# An antibody Fv against a DUF2147 domain-containing protein

The binder covered a surface made of strands and loops, with a hydrophobic ridge bordered by lysines and other polar residues. It belonged to a DUF2147 domain-containing protein from the Sinorhizobium/Ensifer group. All structures and outcomes described here were computed, and none was measured experimentally.

Target sequence: MKIVIRRMMMATAVMLLTTGAAHADPIEGDFRTPKTGATAKVAACGASFCMTYTSGAFNGKQFAAFASTGNGKYSGKLIDFTNGGKEYTGKAEIAGSDIKVSGCVMGGLVCKDEIFKRL

Starting design: VH: EVQLLESGGGLVQPGGSLRLSCAASGFTSNFDVMAWVRQAPGKGLEWVSRILKDGSDTHYADSVKGRFTISRDNSKNTLYLQMNSLRAEDTAVYYCAGMNFYLDEDSFSLDFKMILHWGQGTLVTVSS VL: DIQMTQSPSSLSASVGDRVTITCRASQSIDDWLAWYQQKPGKAPKLLIYKASSLQTGVPSRFSGSGSGTEFSLTISGLQPDDFATYYCQQLNKLPFTFGQGTKVEIK

Predicted starting complex, target first:
């Protein structure tokens, strides 16, 4: 976590003391994915939040990049490495300490949800 | 069985307004997606607009954006299309469509069955 | 917008013939493609969804194939009830655009 500044959204320089801690987004953290049991890390990557496997057959592979759409919701691209790298429209939503991740087709009309359990 | 019936079509001058309705019957739950599709006389099908089940997520084709508003009333099982600033090129039969999707819960892939119902259509004529 | 191009625009065929209609997308739509049949004065009827899934109640002489940008609808053993106009529609990205139609006429 960057200590100096989460510059992107702190509205005032007056509020940002040089000793203040950066405020992490609720989606960030380490999670267990339910289908395979592989672990994944969710971390800021530029203006997005990237999801990367940290264990299992696809260790080290980034499978999602989501941008916040407000109110604890996120959207972006999701990749299924078990199906030839097929891309889906991805969605995520904060679910307590966990996150609900969805892969969608047909412009979001049909989705399948998975709960990523925070470690 | 499930029936969709459009109403509210008619003759209107350019710049005028009409409100189309589509009443669903024979269905105990609401559609996952409802849509308007139009067909100009002698022409093909054109996507107009769609609305999701809770009414909060809408989409419009560029040709109608800003002029048409889609809405639905789930308590009446009815879909609406408010059409403002009508133009001659809006002349068409307007079809209502309702869609439901049934997913296979045990598959990792998005395997589903789609059920689609169409209304009979209502004619909108925009002419001086 | 994704452009959908059907070929041919019309064809003449006899009862019992095998006919194939093609649909090309301007960019990949995976398998998110539907086929419709429409008769004069009637609403369209869904035949095929997800490129190859036959809708309930549709005769097995209809079949769909393809993925990516190239798709086909085949009618094996054309029947009198099959003389109609056929449309493809992509359902991958909004707006969900249609092909321009293929008219199948009796020879």
């Amino acid at each position: 976590m960057k200590i100096v500044i989460r510059r992107m959204m702190m509205a005032t320089a007056v509020m940002l003391l040089t000793t203040g801690a950066a405020h992490a987004d609720p989606i960030e953290g380490d999670f267990r994915t339910p289908k395979t049991g592989a672990t994944a890390k969710v971390a800021a990557c530029g203006a997005s939040f990237c999801m990367t496997y940290t264990s299992g057959a696809f260790n080290g592979k980034q499978f999602a990049a989501f941008a916040s759409t407000g109110n604890g919701k996120y959207s972006g691209k999701l990749i299924d490495f078990t199906n030839g790298g097929k891309e889906y429209t991805g969605k995520a939503e904060i679910a307590g300490s966990d996150i609900k991740v969805s892969g969608c087709v047909m412009g979001g009309l049909v989705c399948k949800d998975e709960i990523f359990k925070r470690l | 069985e499930v029936q969709l019936l459009e109403s509210g079509g008619g003759l209107v001058q350019p710049g005028g307004s009409l409100r189309l309705s589509c009443a669903a019957s024979g269905f105990t739950s609401n559609f996952d997606v409802m849509a308007w599709v139009r067909q100009a006389p002698g022409k093909g099908l054109e996507w107009v607009s769609r609305i999701l089940k809770d009414g909060s997520d809408t989409h419009y084709a560029d040709s109608v954006k800003g002029r048409f508003t889609i809405s639905r009333d789930n308590s009446k099982n009815t879909l609406y299309l408010q059409m403002n600033s009508l133009r001659a090129e809006d002349t068409a039969v307007y079809y209502c469509a309702g869609m439901n999707f049934y997913l296979d819960e045990d598959s990792f892939s998005l395997d589903f069955k789609m059920i689609l119902h169409w209304g009979q259509g209502t004619l909108v004529t925009v002419s001086s | 917008d994704i452009q959908m191009t059907q070929s041919p625009s019309s064809l003449s065929a006899s009862v019992g013939d095998r006919v194939t209609i093609t649909c090309r997308a301007s960019q990949s739509i995976d398998d998110w493609l539907a086929w419709y049949q429409q008769k004069p004065g009637k609403a369209p009827k869904l035949l095929i969804y997800k490129a190859s899934s036959l809708q309930t109640g549709v005769p097995s002489r209809f079949s769909g194939s393809g993925s990516g940008t190239e798709f086909s609808l085949t009618i094996s053993g054309l029947q009198p009830d099959d003389f109609a106009t056929y449309y493809c529609q992509q359902l991958n990205k909004l707006p969900f655009t249609f092909g321009q139609g293929t008219k199948v006429e009796i020879k």

Binder residues carry the prefix H: (heavy chain) or L: (light chain), target residues carry none, and numbering is sequential along each chain. At the start, both chains packed around the ridge formed by Val105, Met106, Leu109 and Val110, while CDR-H3 also reached Lys35, Asp80, Tyr88 and Lys112. Each candidate was made from, and compared with, the best design so far, called the working design.

## L:Trp32→Tyr

With L:Trp32→Tyr, predicted binding improved. In CDR-L1, the tryptophan had packed against Val105 and Met106. Tyrosine kept that packing and added a hydrogen bond to Lys86, suggesting that a ring tipped with a hydroxyl suited the ridge's polar border. The mutation was carried forward.

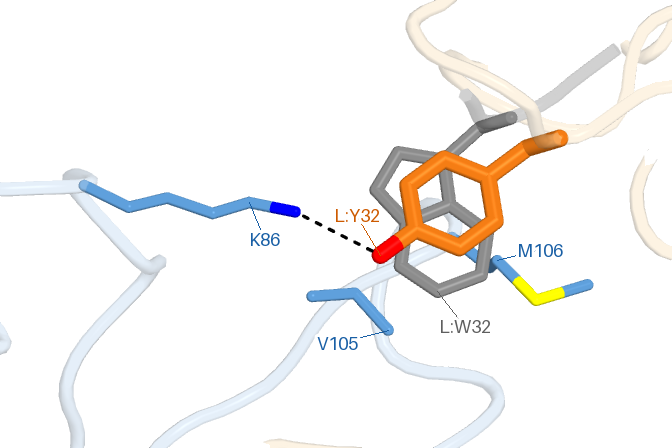
L:Trp32→Tyr beside Lys86, Val105 and Met106, with the old side chain gray, the new one orange and target residues blue. Here and below, any dashes link polar atoms that lie close in one sampled model; a bond that most other predictions lack is treated as absent in the text.

## H:Phe108→Ala

H:Phe108→Ala counted as a neutral mutation for predicted binding. This CDR-H3 phenylalanine had rested on Lys35, whereas alanine made no lasting contact. The ring apparently contributed little against that flexible, charged side chain. The working design stood.

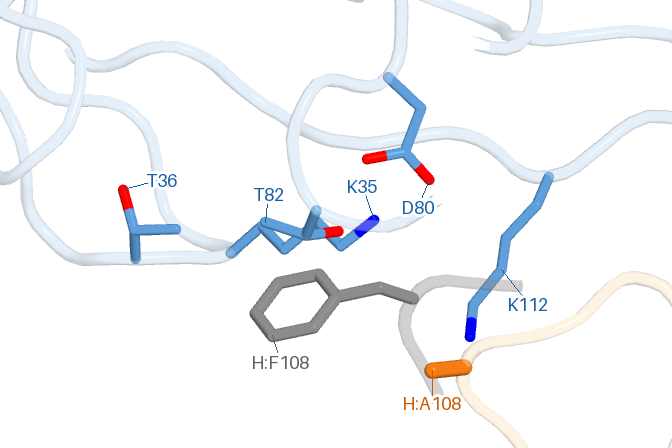
H:Phe108→Ala with Lys35, Thr36, Asp80, Thr82 and Lys112.

## L:Leu91→Lys

L:Leu91→Lys produced predicted binding equivalent to that of the working design. Both residues packed against Met106 from CDR-L3, so lysine's aliphatic stem could probably stand in for leucine. The mutation was not kept.

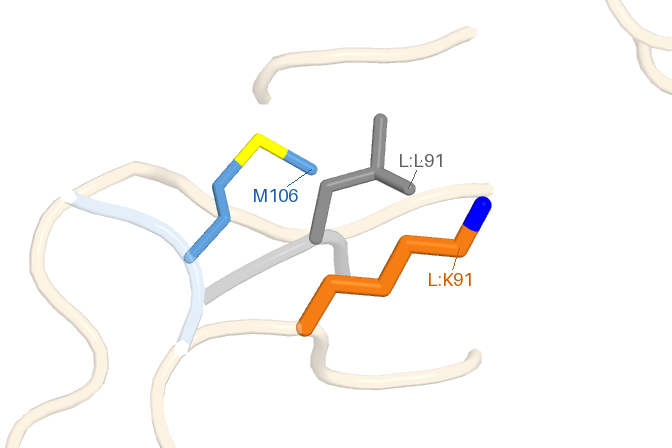
L:Leu91→Lys beside Met106.

## H:Leu110→Ala

For H:Leu110→Ala, predicted binding remained about the same. From CDR-H3, leucine had packed against Tyr88, Cys104, Val105, Cys111 and Lys112, while alanine only grazed Asn83 and Tyr88 in a shifted pose. The contacts did not explain why this loss was tolerated. Leucine was retained.

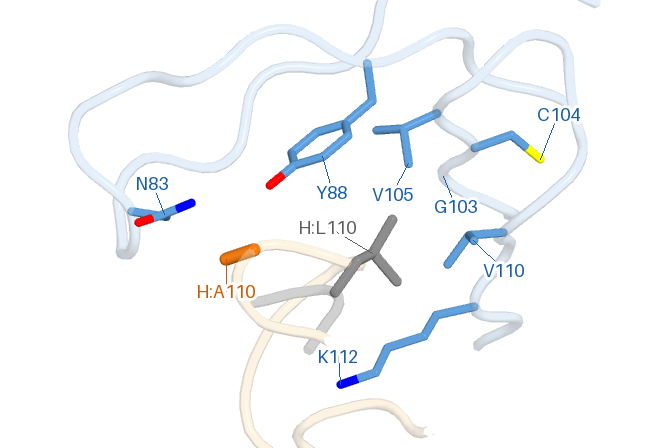
H:Leu110→Ala among target residues including Asn83, Tyr88, Val105 and Lys112.

## H:Leu103→Trp + H:Asp106→Glu + H:Phe108→Leu

H:Leu103→Trp + H:Asp106→Glu + H:Phe108→Leu yielded a candidate predicted to grip the target less firmly. As the pose shifted, H:Trp103 lay against Lys112 and Glu114, giving up leucine's contact with Val110. H:Glu106 lost a faint contact with Lys35, and H:Leu108 lay on Phe58 instead of Lys35. Withdrawal of position 103 from the ridge may have mattered, but these CDR-H3 mutations could not be judged separately. None was kept.

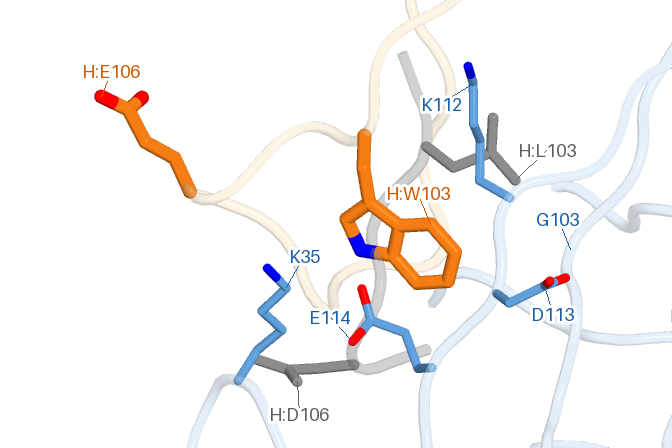
H:Leu103→Trp + H:Asp106→Glu near Lys35, Lys112 and Glu114, with the old binder overlaid on the new pose.

## H:Leu103→Phe

With H:Leu103→Phe, binding was predicted to improve. Phenylalanine preserved leucine's contacts with Val110 and Lys112 and also reached Val105, so its flat ring probably covered the ridge more fully. The pose shifted: L:Asp31 formed a salt bridge with Lys86, H:Leu110 exchanged Val105 for Gly103, and H:Phe112 exchanged Val110 for Val105. This candidate became the working design.

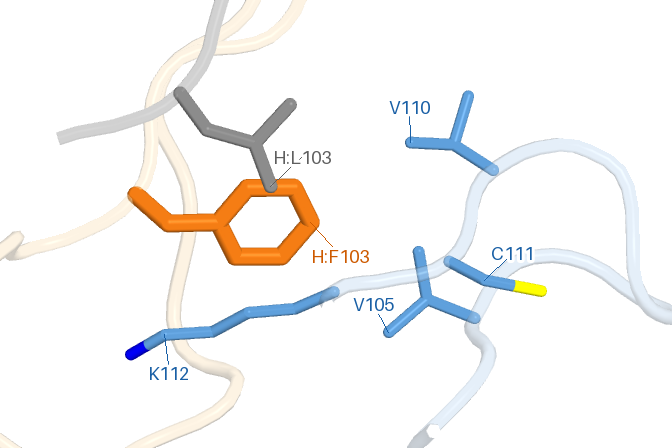
H:Leu103→Phe with Val105, Val110, Cys111 and Lys112.

## H:Glu105→Asp + H:Ser107→Asp + H:Phe108→Leu

H:Glu105→Asp + H:Ser107→Asp + H:Phe108→Leu amounted to a large upgrade in predicted binding. At CDR-H3 position 105, a backbone hydrogen bond to Lys35 gave way to packing and a salt bridge with that lysine. H:Ser107 had made a backbone hydrogen bond to Lys112; H:Asp107 instead bonded to Thr33, Thr36 and the backbone of Lys35 and Thr36, despite the like charge of nearby Glu114. A short carboxylate is well suited to accepting bonds from such a cluster of hydroxyls and amides.

Position 108 left Lys35 and Glu114 for a hydrophobic patch of Phe63, Leu78, Val101 and Phe116. In addition, H:Asp106 gained a backbone hydrogen bond to Lys112, and H:Ser109 bonded to Thr82. Because H:Leu108 had also appeared in a weaker candidate, its value may have depended on its neighbours, and no single mutation could be credited. All three were carried forward.

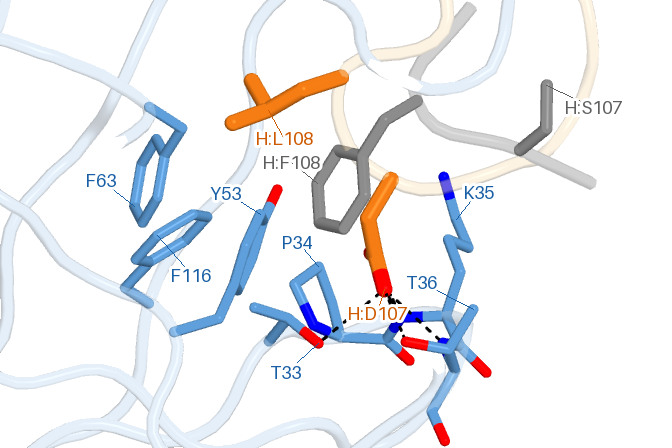
H:Phe108→Leu + H:Ser107→Asp with target residues including Thr33, Lys35, Thr36, Phe63 and Phe116.

## H:Gly55→Pro

H:Gly55→Pro produced essentially equivalent predicted binding. Neither residue made steady contact from this CDR-H2 position. H:Phe101 lost its packing on Leu109 and L:Asn92 its backbone bond to Gly107, without evident cost. Glycine was retained.

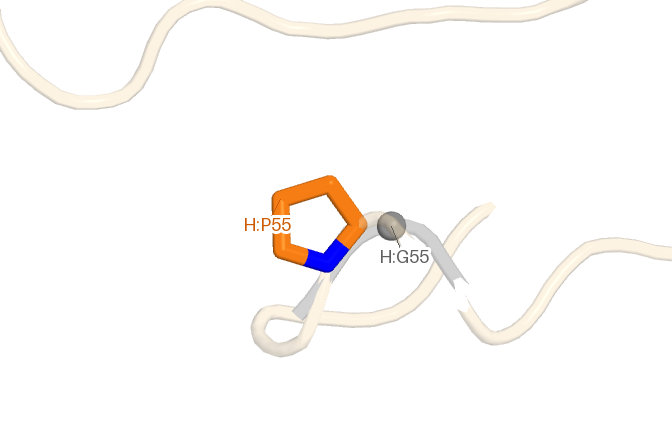
H:Gly55→Pro, with no target residue near enough to be drawn.

## H:Phe103→Ile

For H:Phe103→Ile, predicted binding deteriorated sharply. Phenylalanine had spanned Val105, Val110 and Lys112, but isoleucine reached only Val110. Other residues gained packing on the ridge, yet H:Ser109 lost its hold on Thr82 and H:Asp107 its packing on Thr36. The ring may therefore have both covered the ridge and helped position the loop. Phenylalanine stayed.

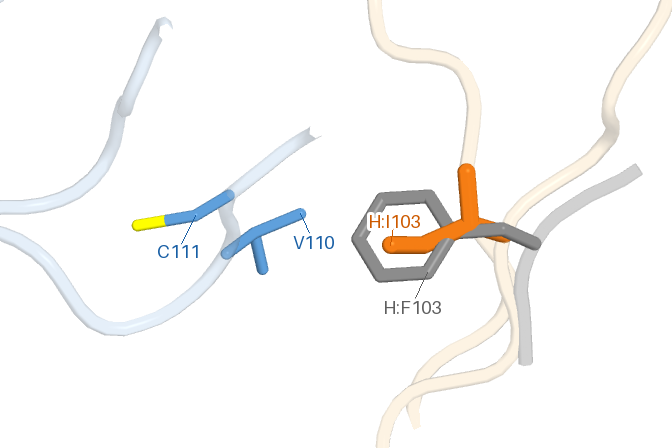
H:Phe103→Ile near Val110 and Cys111, with the old binder overlaid on the new pose.

## H:Phe103→Asp + H:Asp106→Lys + L:Asn92→Thr

H:Phe103→Asp + H:Asp106→Lys + L:Asn92→Thr gave a candidate expected to grip far less firmly. H:Asp103 traded the ring's packing for a salt bridge with Lys112, H:Lys106 lost the backbone bond to Lys112, and L:Thr92 preserved the one to Gly107. The pose shifted, breaking the bonds from H:Asp104 to Lys112 and H:Asp105 to Lys35. Removal of the ring was a plausible cause, given the isoleucine result, although a lysine placed near target lysines may have contributed. The candidate was discarded.

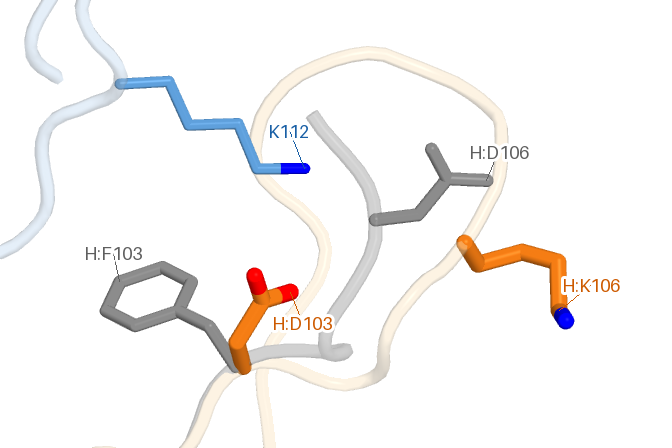
H:Phe103→Asp + H:Asp106→Lys near Lys112, with the old binder overlaid on the new pose.

## H:Ile115→Lys + L:Leu94→Glu

With H:Ile115→Lys + L:Leu94→Glu, predicted binding improved. Neither original residue had steadily touched the target; H:Lys115 in CDR-H3 still did not, and L:Glu94 in CDR-L3 merely brushed Leu109. Elsewhere, H:Arg50 and H:Leu52 replaced H:Phe101 against Leu109, H:Met114 left Met106, and H:Leu108 lost Val101 but gained a backbone hydrogen bond to Glu114. The benefit seemed indirect and could not be assigned to either mutation. Both were carried forward.

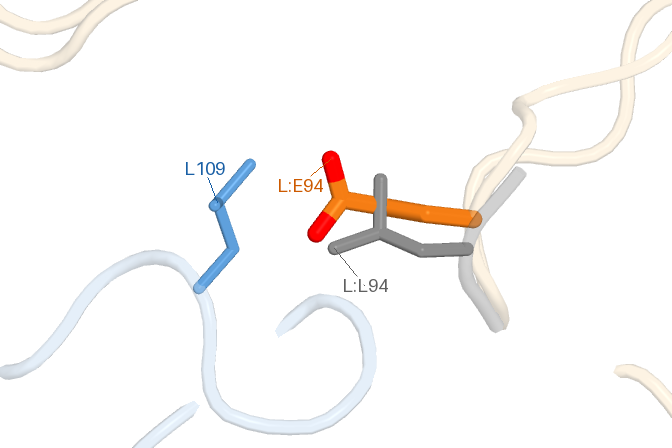
L:Leu94→Glu beside Leu109.

## H:Asp105→Gln + H:Leu110→Gln

H:Asp105→Gln + H:Leu110→Gln represented a severe downgrade in predicted binding. Neutral H:Gln105 lost the salt bridge and only skimmed Lys35. H:Leu110 had packed against Tyr88, Gly103 and Lys112 and made a backbone hydrogen bond to Asp80, whereas glutamine had only glancing contacts with Lys35, Asp80 and Thr82. The pose shifted, drawing H:Phe103 off Val105 and Val110. Either the lost charge or the lost hydrophobic packing could have been responsible, and neither mutation was kept.

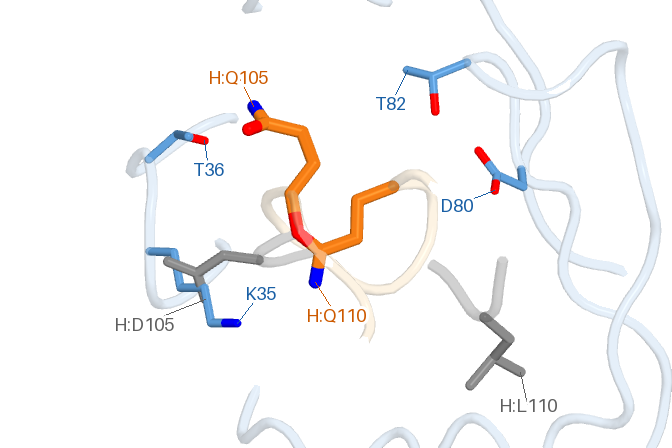
H:Leu110→Gln + H:Asp105→Gln near Lys35, Thr36, Asp80 and Thr82, with the old binder overlaid on the new pose.

## H:Leu110→Ala + L:Asp30→Ile + L:Phe96→Leu

H:Leu110→Ala + L:Asp30→Ile + L:Phe96→Leu produced much looser predicted binding. H:Ala110 kept the Asp80 bond and packed against Asp80, Lys86 and Tyr88, but no longer reached Gly103 or Lys112. L:Ile30 packed against Lys86, which aspartate had scarcely touched, and L:96 switched from Leu109 to Met106. H:Ser109 also lost its bonds to Thr82 and Lys112. Since H:Ala110 had been tolerated earlier, either the rearranged loop now relied on leucine or the light-chain mutations were costly. The working design stood.

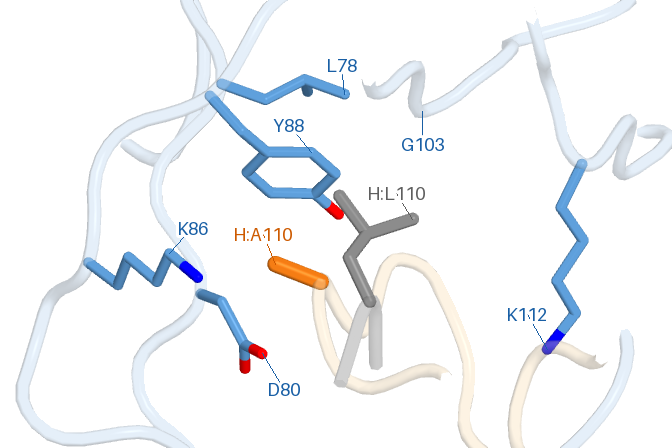
H:Leu110→Ala among target residues including Asp80, Lys86, Tyr88, Gly103 and Lys112.

## H:Asp106→Ser

For H:Asp106→Ser, predicted binding was effectively unchanged. Serine maintained the backbone hydrogen bond to Lys112, and H:Asp107 gained packing on Pro34. The negative charge at H:106 thus appeared dispensable. The mutation was not adopted.

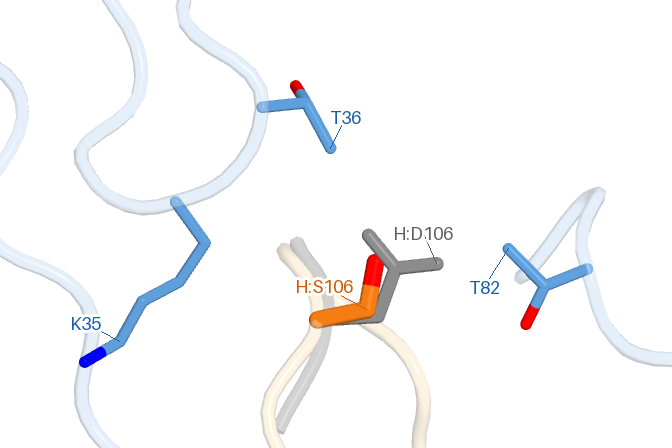
H:Asp106→Ser with Lys35, Thr36 and Thr82.

## L:Asn92→Tyr

L:Asn92→Tyr yielded a candidate predicted to grip about as firmly as the working design. Tyrosine, like asparagine and threonine, bonded to Gly107 from backbone to backbone, which probably explained the tolerance. Asparagine was retained.

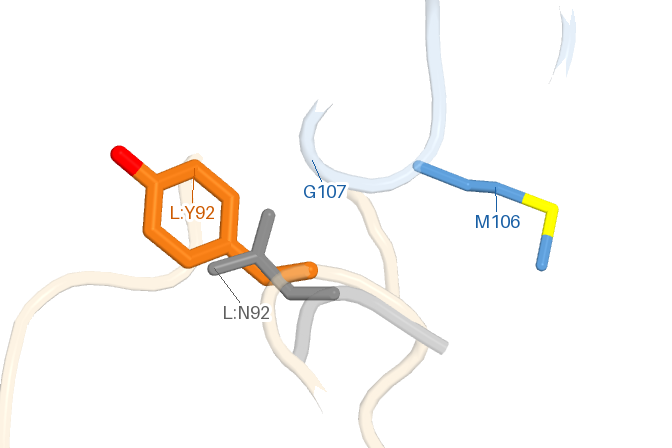
L:Asn92→Tyr beside Met106 and Gly107.

## The final design

The best design combined H:Leu103→Phe + H:Glu105→Asp + H:Ser107→Asp + H:Phe108→Leu + H:Ile115→Lys + L:Trp32→Tyr + L:Leu94→Glu. It was predicted to bind far better than the starting design, with a confidently modelled interface.

Final sequence: VH: EVQLLESGGGLVQPGGSLRLSCAASGFTSNFDVMAWVRQAPGKGLEWVSRILKDGSDTHYADSVKGRFTISRDNSKNTLYLQMNSLRAEDTAVYYCAGMNFYFDDDDLSLDFKMKLHWGQGTLVTVSS VL: DIQMTQSPSSLSASVGDRVTITCRASQSIDDYLAWYQQKPGKAPKLLIYKASSLQTGVPSRFSGSGSGTEFSLTISGLQPDDFATYYCQQLNKEPFTFGQGTKVEIK

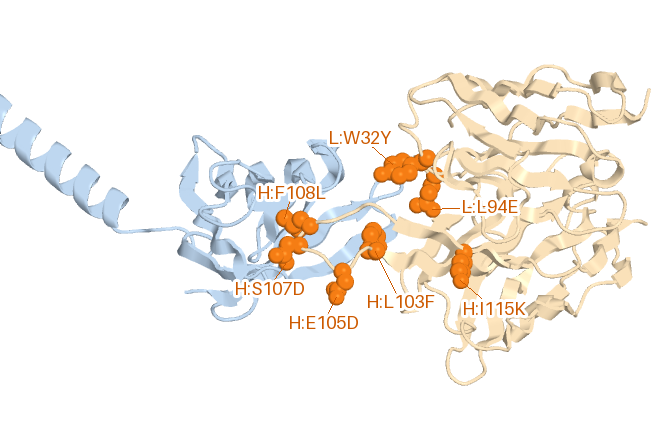
The final complex, with the target pale blue, the binder pale orange and side chains differing from the start as orange spheres.

## What the target asked of a binder

The predictions favored hydrophobic coverage of the ridge, most clearly by H:Phe103 across Val105, Val110 and Lys112, supported by H:Phe101 and H:Phe112. Tyrosine was preferred to tryptophan at L:32, although in the final model it was L:Asp31 that bonded to Lys86.

Beyond the ridge, the favored CDR-H3 placed aspartates at H:105 and H:107 against Lys35, Thr33 and Thr36. It set H:Leu108 on Phe63, Leu78 and Phe116, and H:Leu110 against Tyr88, with H:Ser109 bonded to Thr82 between them. Support for these choices came mainly from combined mutations, as it did for H:Lys115 and L:Glu94. Backbone bonds to Lys112 and Gly107 completed the interface and survived serine at H:106 and tyrosine at L:92, respectively.

The clearest thing to avoid was replacing the ring at H:103 with a smaller aliphatic side chain. Less certainly, the predictions disfavored tryptophan or aspartate there, lysine at H:106, removal of the charge at H:105, and a small or polar residue at H:110 once the loop had rearranged.